# Substitutions in an antibody Fv directed at TusD

A phenylalanine at the end of a helix, flanked by small nonpolar residues and a stretch of exposed loop backbone, marked the site on the sulfurtransferase complex subunit TusD from Pseudoalteromonadaceae. All structures and outcomes described here were computed, not measured at the bench.

Target sequence: MRYLIMLHGKAWSEQSVLSACQFSEAAIAQGHIIDAIFLYQDGVTNALPNLEISSDELNGQSELLKLHKAFGVPLWLCVTAGVKRGIHETHVEHGFKIAGLAEFAERCSIVDKVIQFK

Starting Fv: VH: EVQLVQSGAEVKKPGESLKISCKGSGYDFTLHPIGWVRQMPGKGLEWMGIILTLLSVTRYSPSFQGQVTISADKSISTAYLQWSSLKASDTAMYYCARTQLRRAVPQEFDYWGQGTLVTVSS VL: QSVLTQPPSVSGAPGQRVTISCTGSSSNLKAGTDVHWYQQLPGTAPKLLIYGNSNRPSGVPDRFSGSKSGTSASLAITGLQSEDEADYYCQSLGEDPFIVVFGGGTKLTVL

Predicted complex (target, then binder):
Amino acid sequence: MRYLIMLHGKAWSEQSVLSACQFSEAAIAQGHIIDAIFLYQDGVTNALPNLEISSDELNGQSELLKLHKAFGVPLWLCVTAGVKRGIHETHVEHGFKIAGLAEFAERCSIVDKVIQFK
Amino acid sequence: EVQLVQSGAEVKKPGESLKISCKGSGYDFTLHPIGWVRQMPGKGLEWMGIILTLLSVTRYSPSFQGQVTISADKSISTAYLQWSSLKASDTAMYYCARTQLRRAVPQEFDYWGQGTLVTVSS
Amino acid sequence: QSVLTQPPSVSGAPGQRVTISCTGSSSNLKAGTDVHWYQQLPGTAPKLLIYGNSNRPSGVPDRFSGSKSGTSASLAITGLQSEDEADYYCQSLGEDPFIVVFGGGTKLTVL
């Protein structure tokens, strides 16, 4: 099955990012495809460079980047949500890419399921 | 420099166990799955299976499911191919090869080990 | 048997052009599925020659080229040299995208 992940949760203080990563790893382990993780609303903050997350907290950004590096999962952030939060092309951590709703809609037409994590 | 170095040639008898190795260096071992490929004497390449080294998750070709065990030890950047009971028909060259995933799907095998010749005869 | 069909052998004289075909069915080598090519010189491990249908890795001469149309892919070798004498394999995916499939291989003889 081919999944598209839509993620609204912040890199810090929210469990939904870790839940999205855990779902993605389990799906990959079972032979499913992760088409992309699309960051929307507050989820775009996962793409910020220079995040300082305490060593006693789970780092959602590093878990997302692990999926990207190990499994080639695209990490896209919504351009509109990013601009509203001061995130521009020069302020995006390596491994993340800005995308519009047209790109999201195109991938939605291809995948079997869209799964949201809030 | 990316390298895959395999263990040396093996001469075995039917019924014996065997575990051969493939050590990766020059890259982050957990970012690239390792596939195993059999080449019987005078024959072509046969994909046996793949291990996702980050998660230690394996997928086997249907032809090899239950016939071999693929595993890895990421602490020493090494993948393994193992038989519990060898048969004469297991006589072949065995290659490991590195790939990458795109959207969780295997791509090309960009680097190959030198091969391990396994000879099984009574 | 492999689900990707290659001719068992091809031959050519030095300086000539040869092509090696790789043909799948509509179920296993469809649009959007990439084809990769490997060269195996006698007594050596396979080496990546072409990836993503038509891309050459660094160090592969431009006389090697790949293409794909529908359920068929092709490797072309121009300016044939004696060191090109080898086995050539195409590779793609099965219906299950975690199943890797190799072609049966083609022995190239330089006359």
């Amino acid at each position: 099955m081919r999944y598209l992940i839509m993620l609204h949760g912040k890199a810090w203080s929210e469990q939904s990012v870790l839940s999205a990563c855990q779902f993605s790893e389990a799906a990959i382990a079972q032979g499913h495809i992760i088409d992309a993780i699309f960051l929307y609303q507050d989820g775009v903050t996962n793409a910020l460079p220079n995040l300082e997350i305490s060593s006693d907290e789970l780092n959602g950004q590093s878990e997302l980047l692990k999926l990207h590096k190990a499994f080639g999962v695209p990490l896209w952030l919504c351009v509109t949500a990013g601009v509203k939060r001061g995130i521009h092309e020069t302020h995006v951590e390596h491994g993340f890419k800005i995308a519009g709703l047209a790109e999201f809609a195109e991938r939605c037409s291809i995948v079997d399921k869209v799964i949201q994590f809030k | 420099e990316v390298q895959l170095v395999q263990s040396g040639a093996e001469v075995k008898k039917p019924g014996e166990s065997l575990k051969i190795s493939c050590k990766g260096s020059g890259y982050d071992f957990t970012l690239h799955p390792i596939g195993w490929v059999r080449q019987m004497p005078g024959k072509g390449l046969e994909w046996m299976g793949i291990i996702l080294t980050l998660l230690s998750v394996t997928r086997y070709s249907p032809s090899f499911q239950g016939q071999v065990t693929i595993s890895a030890d990421k602490s020493i950047s090494t993948a393994y191919l193992q038989w519990s009971s060898l048969k004469a028909s297991d006589t072949a060259m065995y290659y490991c090869a590195r790939t990458q995933l795109r959207r969780a799907v295997p791509q090309e095998f960009d680097y190959w080990g030198q091969g391990t010749l396994v000879t099984v005869s009574s | 048997q492999s689900v990707l069909t290659q001719p068992p052998s091809v031959s050519g004289a030095p300086g000539q052009r040869v092509t090696i075909s790789c043909t799948g069915s509509s179920s296993n080598l469809k649009a959007g599925t990439d084809v990769h090519w490997y060269q195996q010189l006698p007594g050596t491990a396979p080496k990546l020659l072409i990836y993503g249908n038509s891309n050459r890795p660094s160090g592969v001469p431009d006389r090697f080229s790949g293409s794909k149309s529908g359920t068929s892919a092709s490797l072309a070798i121009t300016g044939l040299q004696s060191e090109d004498e080898a086995d050539y394999y195409c590779q793609s995916l099965g219906e299950d995208p975690f199943i890797v499939v190799f072609g049966g291989g083609t022995k190239l003889t330089v006359l």

Residues are numbered sequentially along each chain, not by an antibody convention. In the starting model, heavy-chain CDR-H2 and CDR-H3 surrounded that phenylalanine, target Phe71. Each variant was compared with the parent sequence, meaning the best design up to that point.

## Light-chain Val100 to Ile

Light-chain Val100 to Ile was a probable improvement in predicted binding. This CDR-L3 position made no consistent contact with the target before or after, so the contacts did not explain the gain. Ile100 was carried forward.

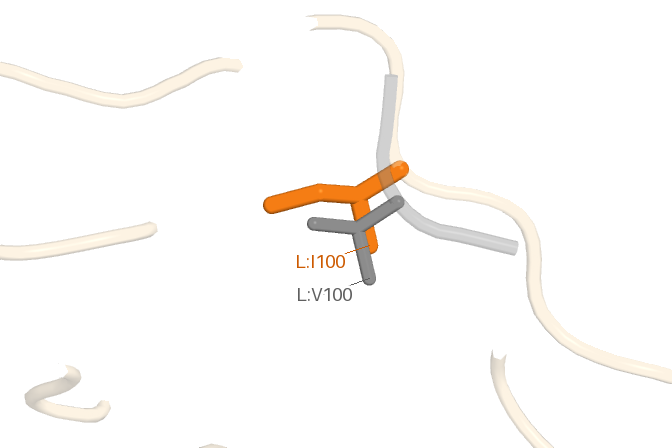
Light-chain Val100 to Ile, with the old side chain gray and the new one orange; target residues, blue in the close-ups, were too distant to draw here. Only one of the repeated predictions is pictured each time, with dashes for its possible hydrogen bonds; the text follows the consensus of the predictions, so the two can differ.

## Heavy-chain Leu31 to Phe

With heavy-chain Leu31 changed to Phe, the modelled interaction kept about the strength of the parent sequence. Either side chain at this CDR-H1 position rested against target Lys69 and Ala70, and the larger ring found no new partner. Leu31 stayed.

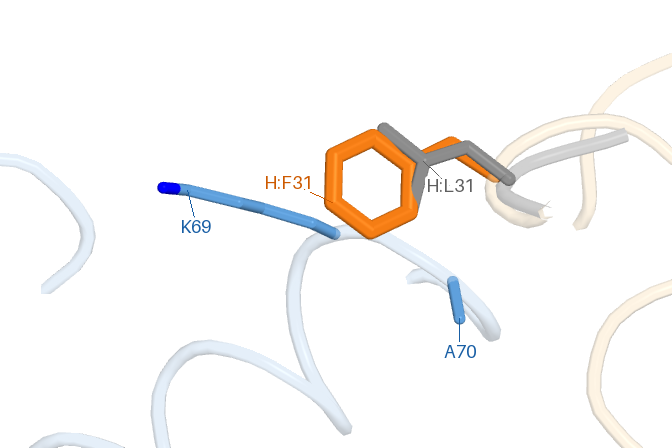
Heavy-chain Leu31 to Phe beside target Lys69 and Ala70.

## Heavy-chain Leu52 to Ile, Leu55 to Phe, Arg59 to Glu and Arg102 to Tyr

The variant combining heavy-chain Leu52 to Ile, Leu55 to Phe, Arg59 to Glu and Arg102 to Tyr was predicted to bind far worse and was dropped. In the parent, Leu55 lay against target Glu25 and Phe71, and Arg59 touched target Gln30 and hydrogen-bonded to the Ala29 backbone. Leu52 and Arg102 only grazed the target.

The variant could not be placed reliably. Glutamate could not have donated arginine's hydrogen bond, and Phe55 may have crowded CDR-H2, but no single substitution could be blamed.

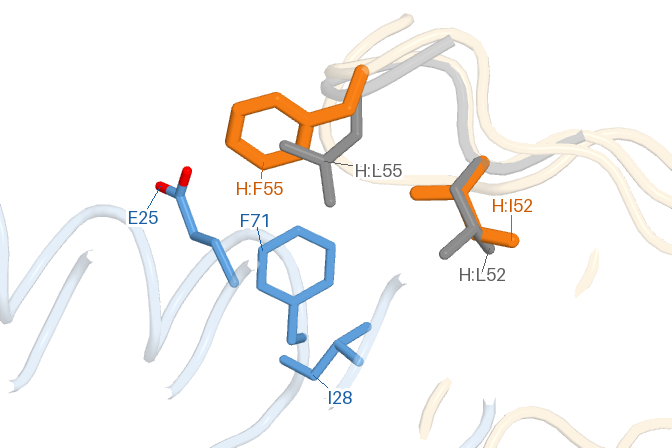
Heavy-chain Leu55 to Phe and Leu52 to Ile, superimposed on the parent's pose, with target Glu25, Ile28 and Phe71.

## Heavy-chain Leu54 to Asp

Heavy-chain Leu54 to Asp caused a large predicted impairment. This CDR-H2 leucine had lain against target Lys66 and Phe71, whereas aspartate left the binding arrangement uncertain. Despite the nearby lysine, a carboxylate was probably a poor replacement for nonpolar surface beside the ring. Leu54 was retained.

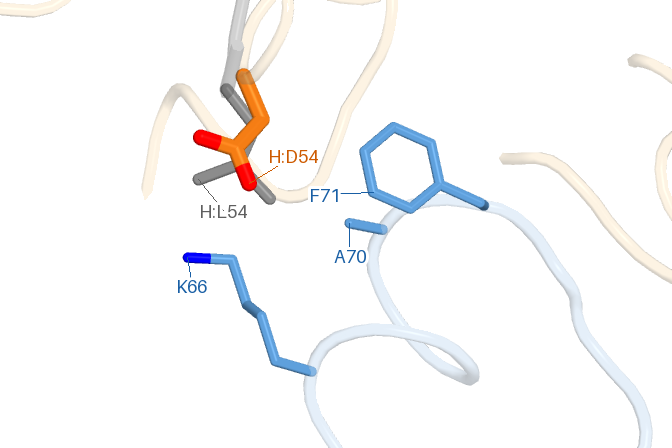
Heavy-chain Leu54 to Asp with target Lys66, Ala70 and Phe71.

## Heavy-chain Leu101 to Arg

With heavy-chain Leu101 changed to Arg, the computed interaction lost much of its strength. Leucine had met target Phe71 from CDR-H3, and the variant gave no dependable model of the complex. A long, charged side chain presumably suited this hydrophobic contact badly. The parent sequence stood.

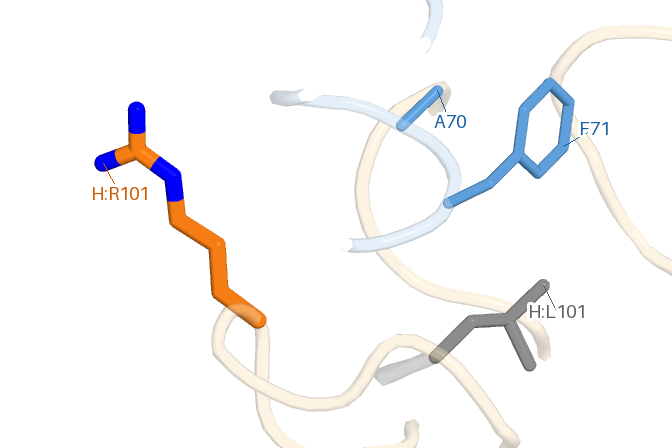
Heavy-chain Leu101 to Arg, superimposed on the parent's pose, with target Ala70 and Phe71.

## Heavy-chain Leu101 to Met, Arg102 to Tyr and Arg103 to Gly; light-chain Phe98 to Asn

The variant with heavy-chain Leu101 to Met, Arg102 to Tyr and Arg103 to Gly, plus light-chain Phe98 to Asn, was predicted to bind better and became the parent sequence. Met101, flexible and nonpolar, preserved the contact with target Phe71, while Tyr102 reached target Pro74. Gly103 gave up arginine's side-chain contacts, including a salt bridge to target Asp35, but its backbone bonded to target Ile34 and Phe71 as well as Gly72. Light-chain Asn98 stayed against target Gly31 and added a hydrogen bond to its backbone.

Nearby, heavy-chain Leu52 settled against target Phe71, and heavy-chain Leu55 and Arg59 engaged target Ile28. The fit seemed closer overall, although no one substitution could take the credit.

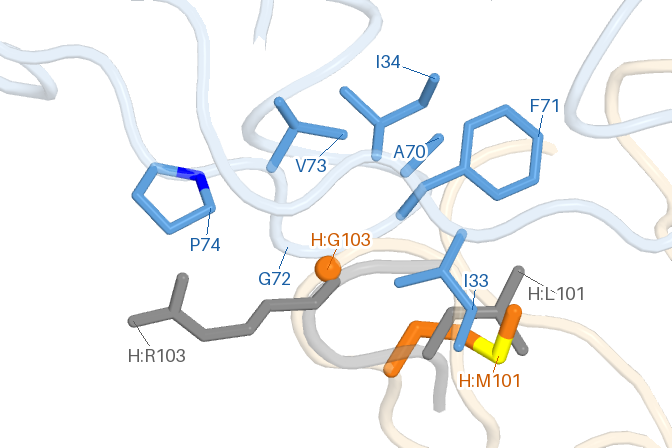
Heavy-chain Arg103 to Gly and Leu101 to Met with target Ile34, Phe71, Gly72 and Pro74.

## Heavy-chain Leu55 to Asn

Heavy-chain Leu55 to Asn was a probable impairment in the model and was set aside. Leucine had spanned target Glu25, Ile28 and Phe71. Asparagine, similar in size but polar, merely brushed Phe71, and heavy-chain Gly103 lost its backbone bond to that residue. The patch appeared to need a hydrophobic partner.

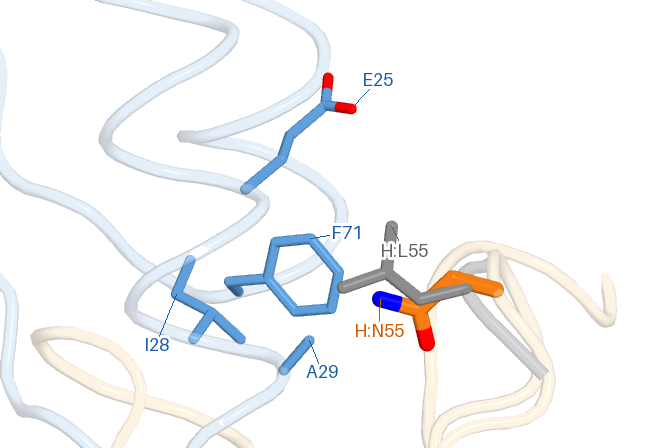
Heavy-chain Leu55 to Asn with target Glu25, Ile28, Ala29 and Phe71.

## Heavy-chain Gly103 to Arg

When heavy-chain Gly103 was returned to Arg, the predicted interaction gained strength over the parent sequence. The backbone bonds to target Ile34, Phe71 and Gly72 persisted, so they had not required glycine. Arginine also lay along target Asp35 and Pro74, forming a salt bridge with Asp35 and a hydrogen bond to its backbone, while heavy-chain Ala104 gained contact with target Ile34. These additions apparently outweighed repulsion from target Arg2 and Arg107. Arg103 was carried forward.

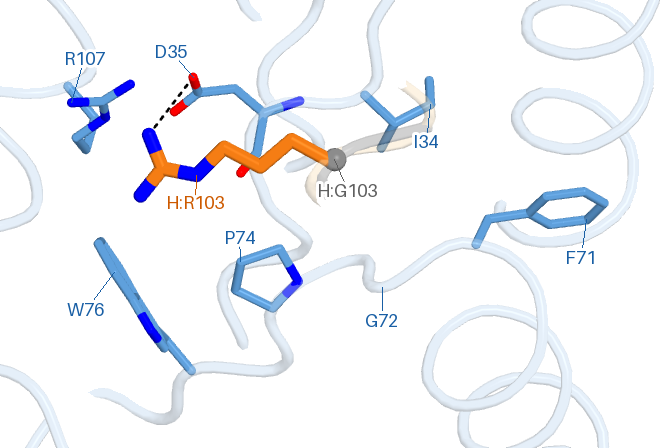
Heavy-chain Gly103 to Arg with target Ile34, Asp35, Pro74 and Arg107.

## Heavy-chain Tyr102 to Arg

The heavy-chain Tyr102 to Arg variant showed neither gain nor loss in predicted binding. Tyrosine by now only skimmed target Phe71, Gly72 and Pro74, and arginine touched Phe71 and Gly72 just as lightly, suggesting that little rested on this side chain. Tyr102 stayed.

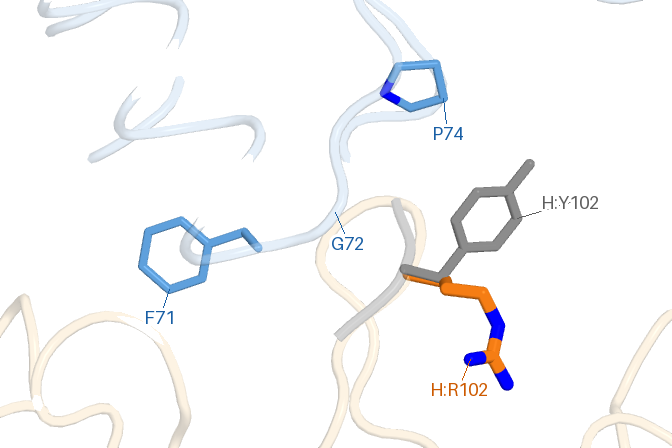
Heavy-chain Tyr102 to Arg near target Phe71, Gly72 and Pro74.

## Heavy-chain Arg103 to Leu

Heavy-chain Arg103 to Leu was a likely setback for modelled binding. Leucine still covered target Asp35 and Pro74, but could form neither the salt bridge nor the side-chain hydrogen bond. The backbone bond to target Phe71 also disappeared, as did the contact of light-chain Pro97 with target Ile33. Packing alone seemed insufficient, and Arg103 was retained.

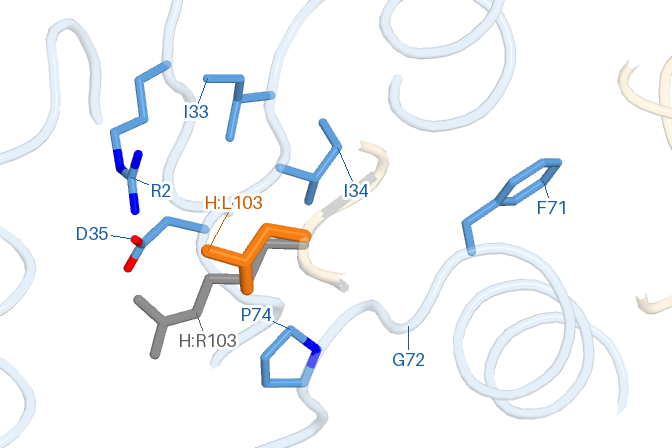
Heavy-chain Arg103 to Leu with target Ile33, Asp35, Phe71 and Pro74.

## Light-chain Asn98 to Arg

With light-chain Asn98 changed to Arg, the computed interaction roughly matched that of the parent sequence. Arginine remained against target Gly31 without the hydrogen bond, and light-chain Pro97 slipped off target Ile33. Neither lost contact appeared essential. Asn98 stayed.

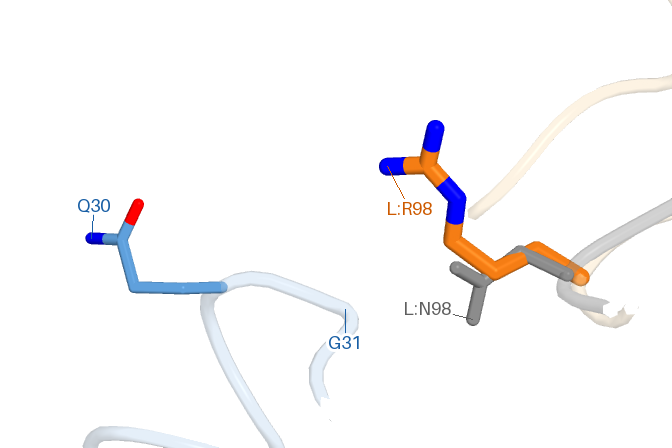
Light-chain Asn98 to Arg beside target Gln30 and Gly31.

## Heavy-chain Tyr102 to Arg, Arg103 to Gly and Ala104 to Gly; light-chain Asn98 to Thr

The variant with heavy-chain Tyr102 to Arg, Arg103 to Gly and Ala104 to Gly, plus light-chain Asn98 to Thr, was predicted to bind worse and was dropped. CDR-H3 kept its backbone-to-backbone bonds, but lost Arg103's hold on target Asp35 and Pro74 and Ala104's packing against target Ile28 and Ile34. Thr98 touched target Gly31 without bonding to it. Heavy-chain Leu55 also lost target Ile28, and light-chain Pro97 lost target Ile33. The earlier single substitutions implicated position 103 more than 102, but left the share of the others unknown.

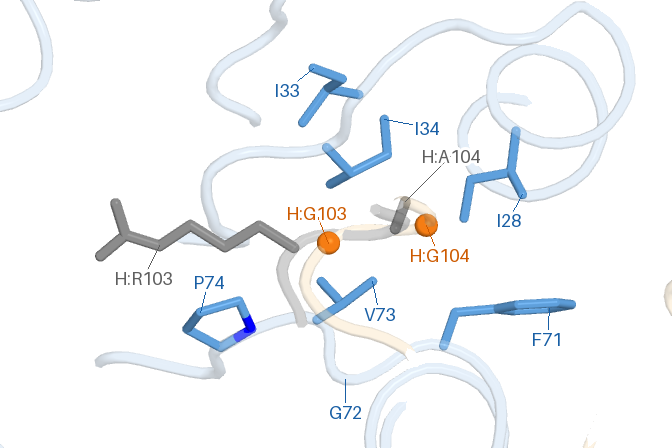
Heavy-chain Arg103 to Gly and Ala104 to Gly with target Ile28, Ile34, Phe71 and Pro74.

## Heavy-chain Tyr102 to Ile, Arg103 to Gly, Ala104 to Gly and Glu108 to Asn

Heavy-chain Tyr102 to Ile, Arg103 to Gly, Ala104 to Gly and Glu108 to Asn together gave a predicted impairment and were not kept. Ile102 scarcely met the target, and position 108 made no lasting contact in either form. Positions 103 and 104, heavy-chain Leu55 and light-chain Pro97 lost the same contacts as in the preceding variant. The shared glycine pair was the likely cause, removing side chains and perhaps loosening the loop.

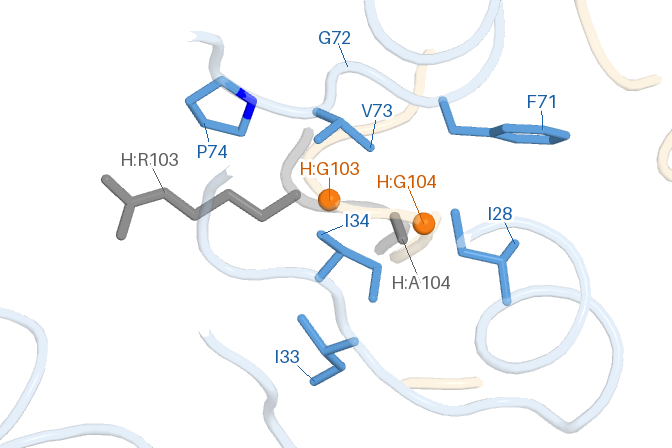
Heavy-chain Arg103 to Gly and Ala104 to Gly near target Ile28, Ile33, Ile34 and Phe71.

## Light-chain Pro97 to Tyr

With light-chain Pro97 changed to Tyr, the modelled interaction held about the same strength. Both rings rested on target Ile33, and the larger one added no further contact. Pro97 stayed.

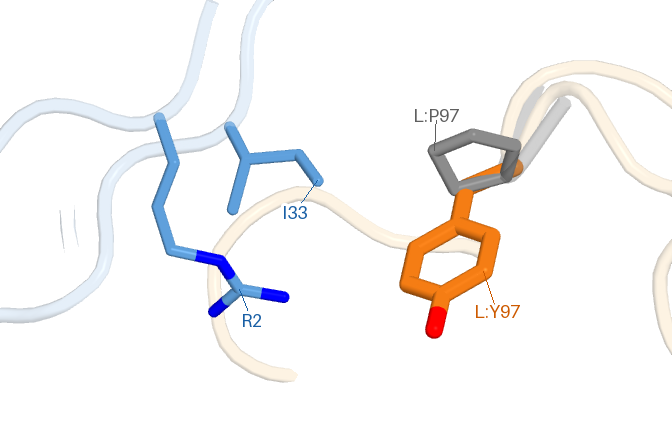
Light-chain Pro97 to Tyr with target Arg2 and Ile33.

## The combined substitutions

The best design came from the heavy-chain Gly103 to Arg variant and was predicted to bind far better than the start, with a confidently modelled interface. It differed from the start by heavy-chain Leu101 to Met and Arg102 to Tyr, and light-chain Phe98 to Asn and Val100 to Ile.

Final Fv: VH: EVQLVQSGAEVKKPGESLKISCKGSGYDFTLHPIGWVRQMPGKGLEWMGIILTLLSVTRYSPSFQGQVTISADKSISTAYLQWSSLKASDTAMYYCARTQMYRAVPQEFDYWGQGTLVTVSS VL: QSVLTQPPSVSGAPGQRVTISCTGSSSNLKAGTDVHWYQQLPGTAPKLLIYGNSNRPSGVPDRFSGSKSGTSASLAITGLQSEDEADYYCQSLGEDPNIIVFGGGTKLTVL

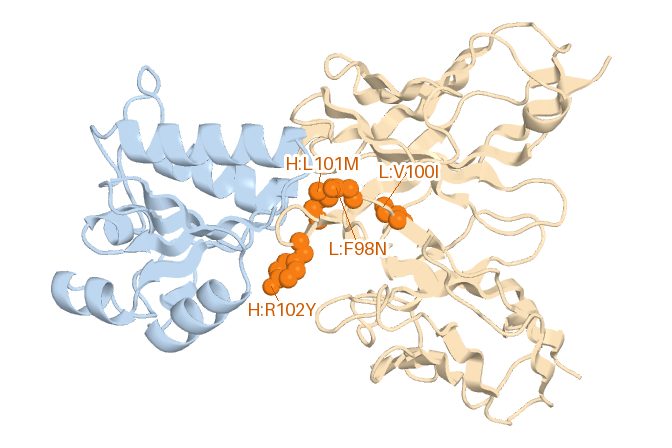
The final complex, with the target pale blue, the Fv pale orange and side chains differing from the start as orange spheres.

The predictions favored a nonpolar collar around target Phe71, made of heavy-chain Leu52, Leu54, Leu55 and Met101. Beside it, they favored a CDR-H3 backbone bonded to target Ile34, Phe71 and Gly72, with heavy-chain Arg103 paired with target Asp35. Heavy-chain Ala104 and Arg59 also seemed worth preserving, though neither was changed alone, and Ile was preferred to Val at light-chain position 100. Heavy-chain positions 31 and 102 and light-chain positions 97 and 98 tolerated the single substitutions tried. The predictions argued against charge at heavy-chain positions 54 and 101, a polar side chain at 55, and replacing Arg103 with leucine or glycine.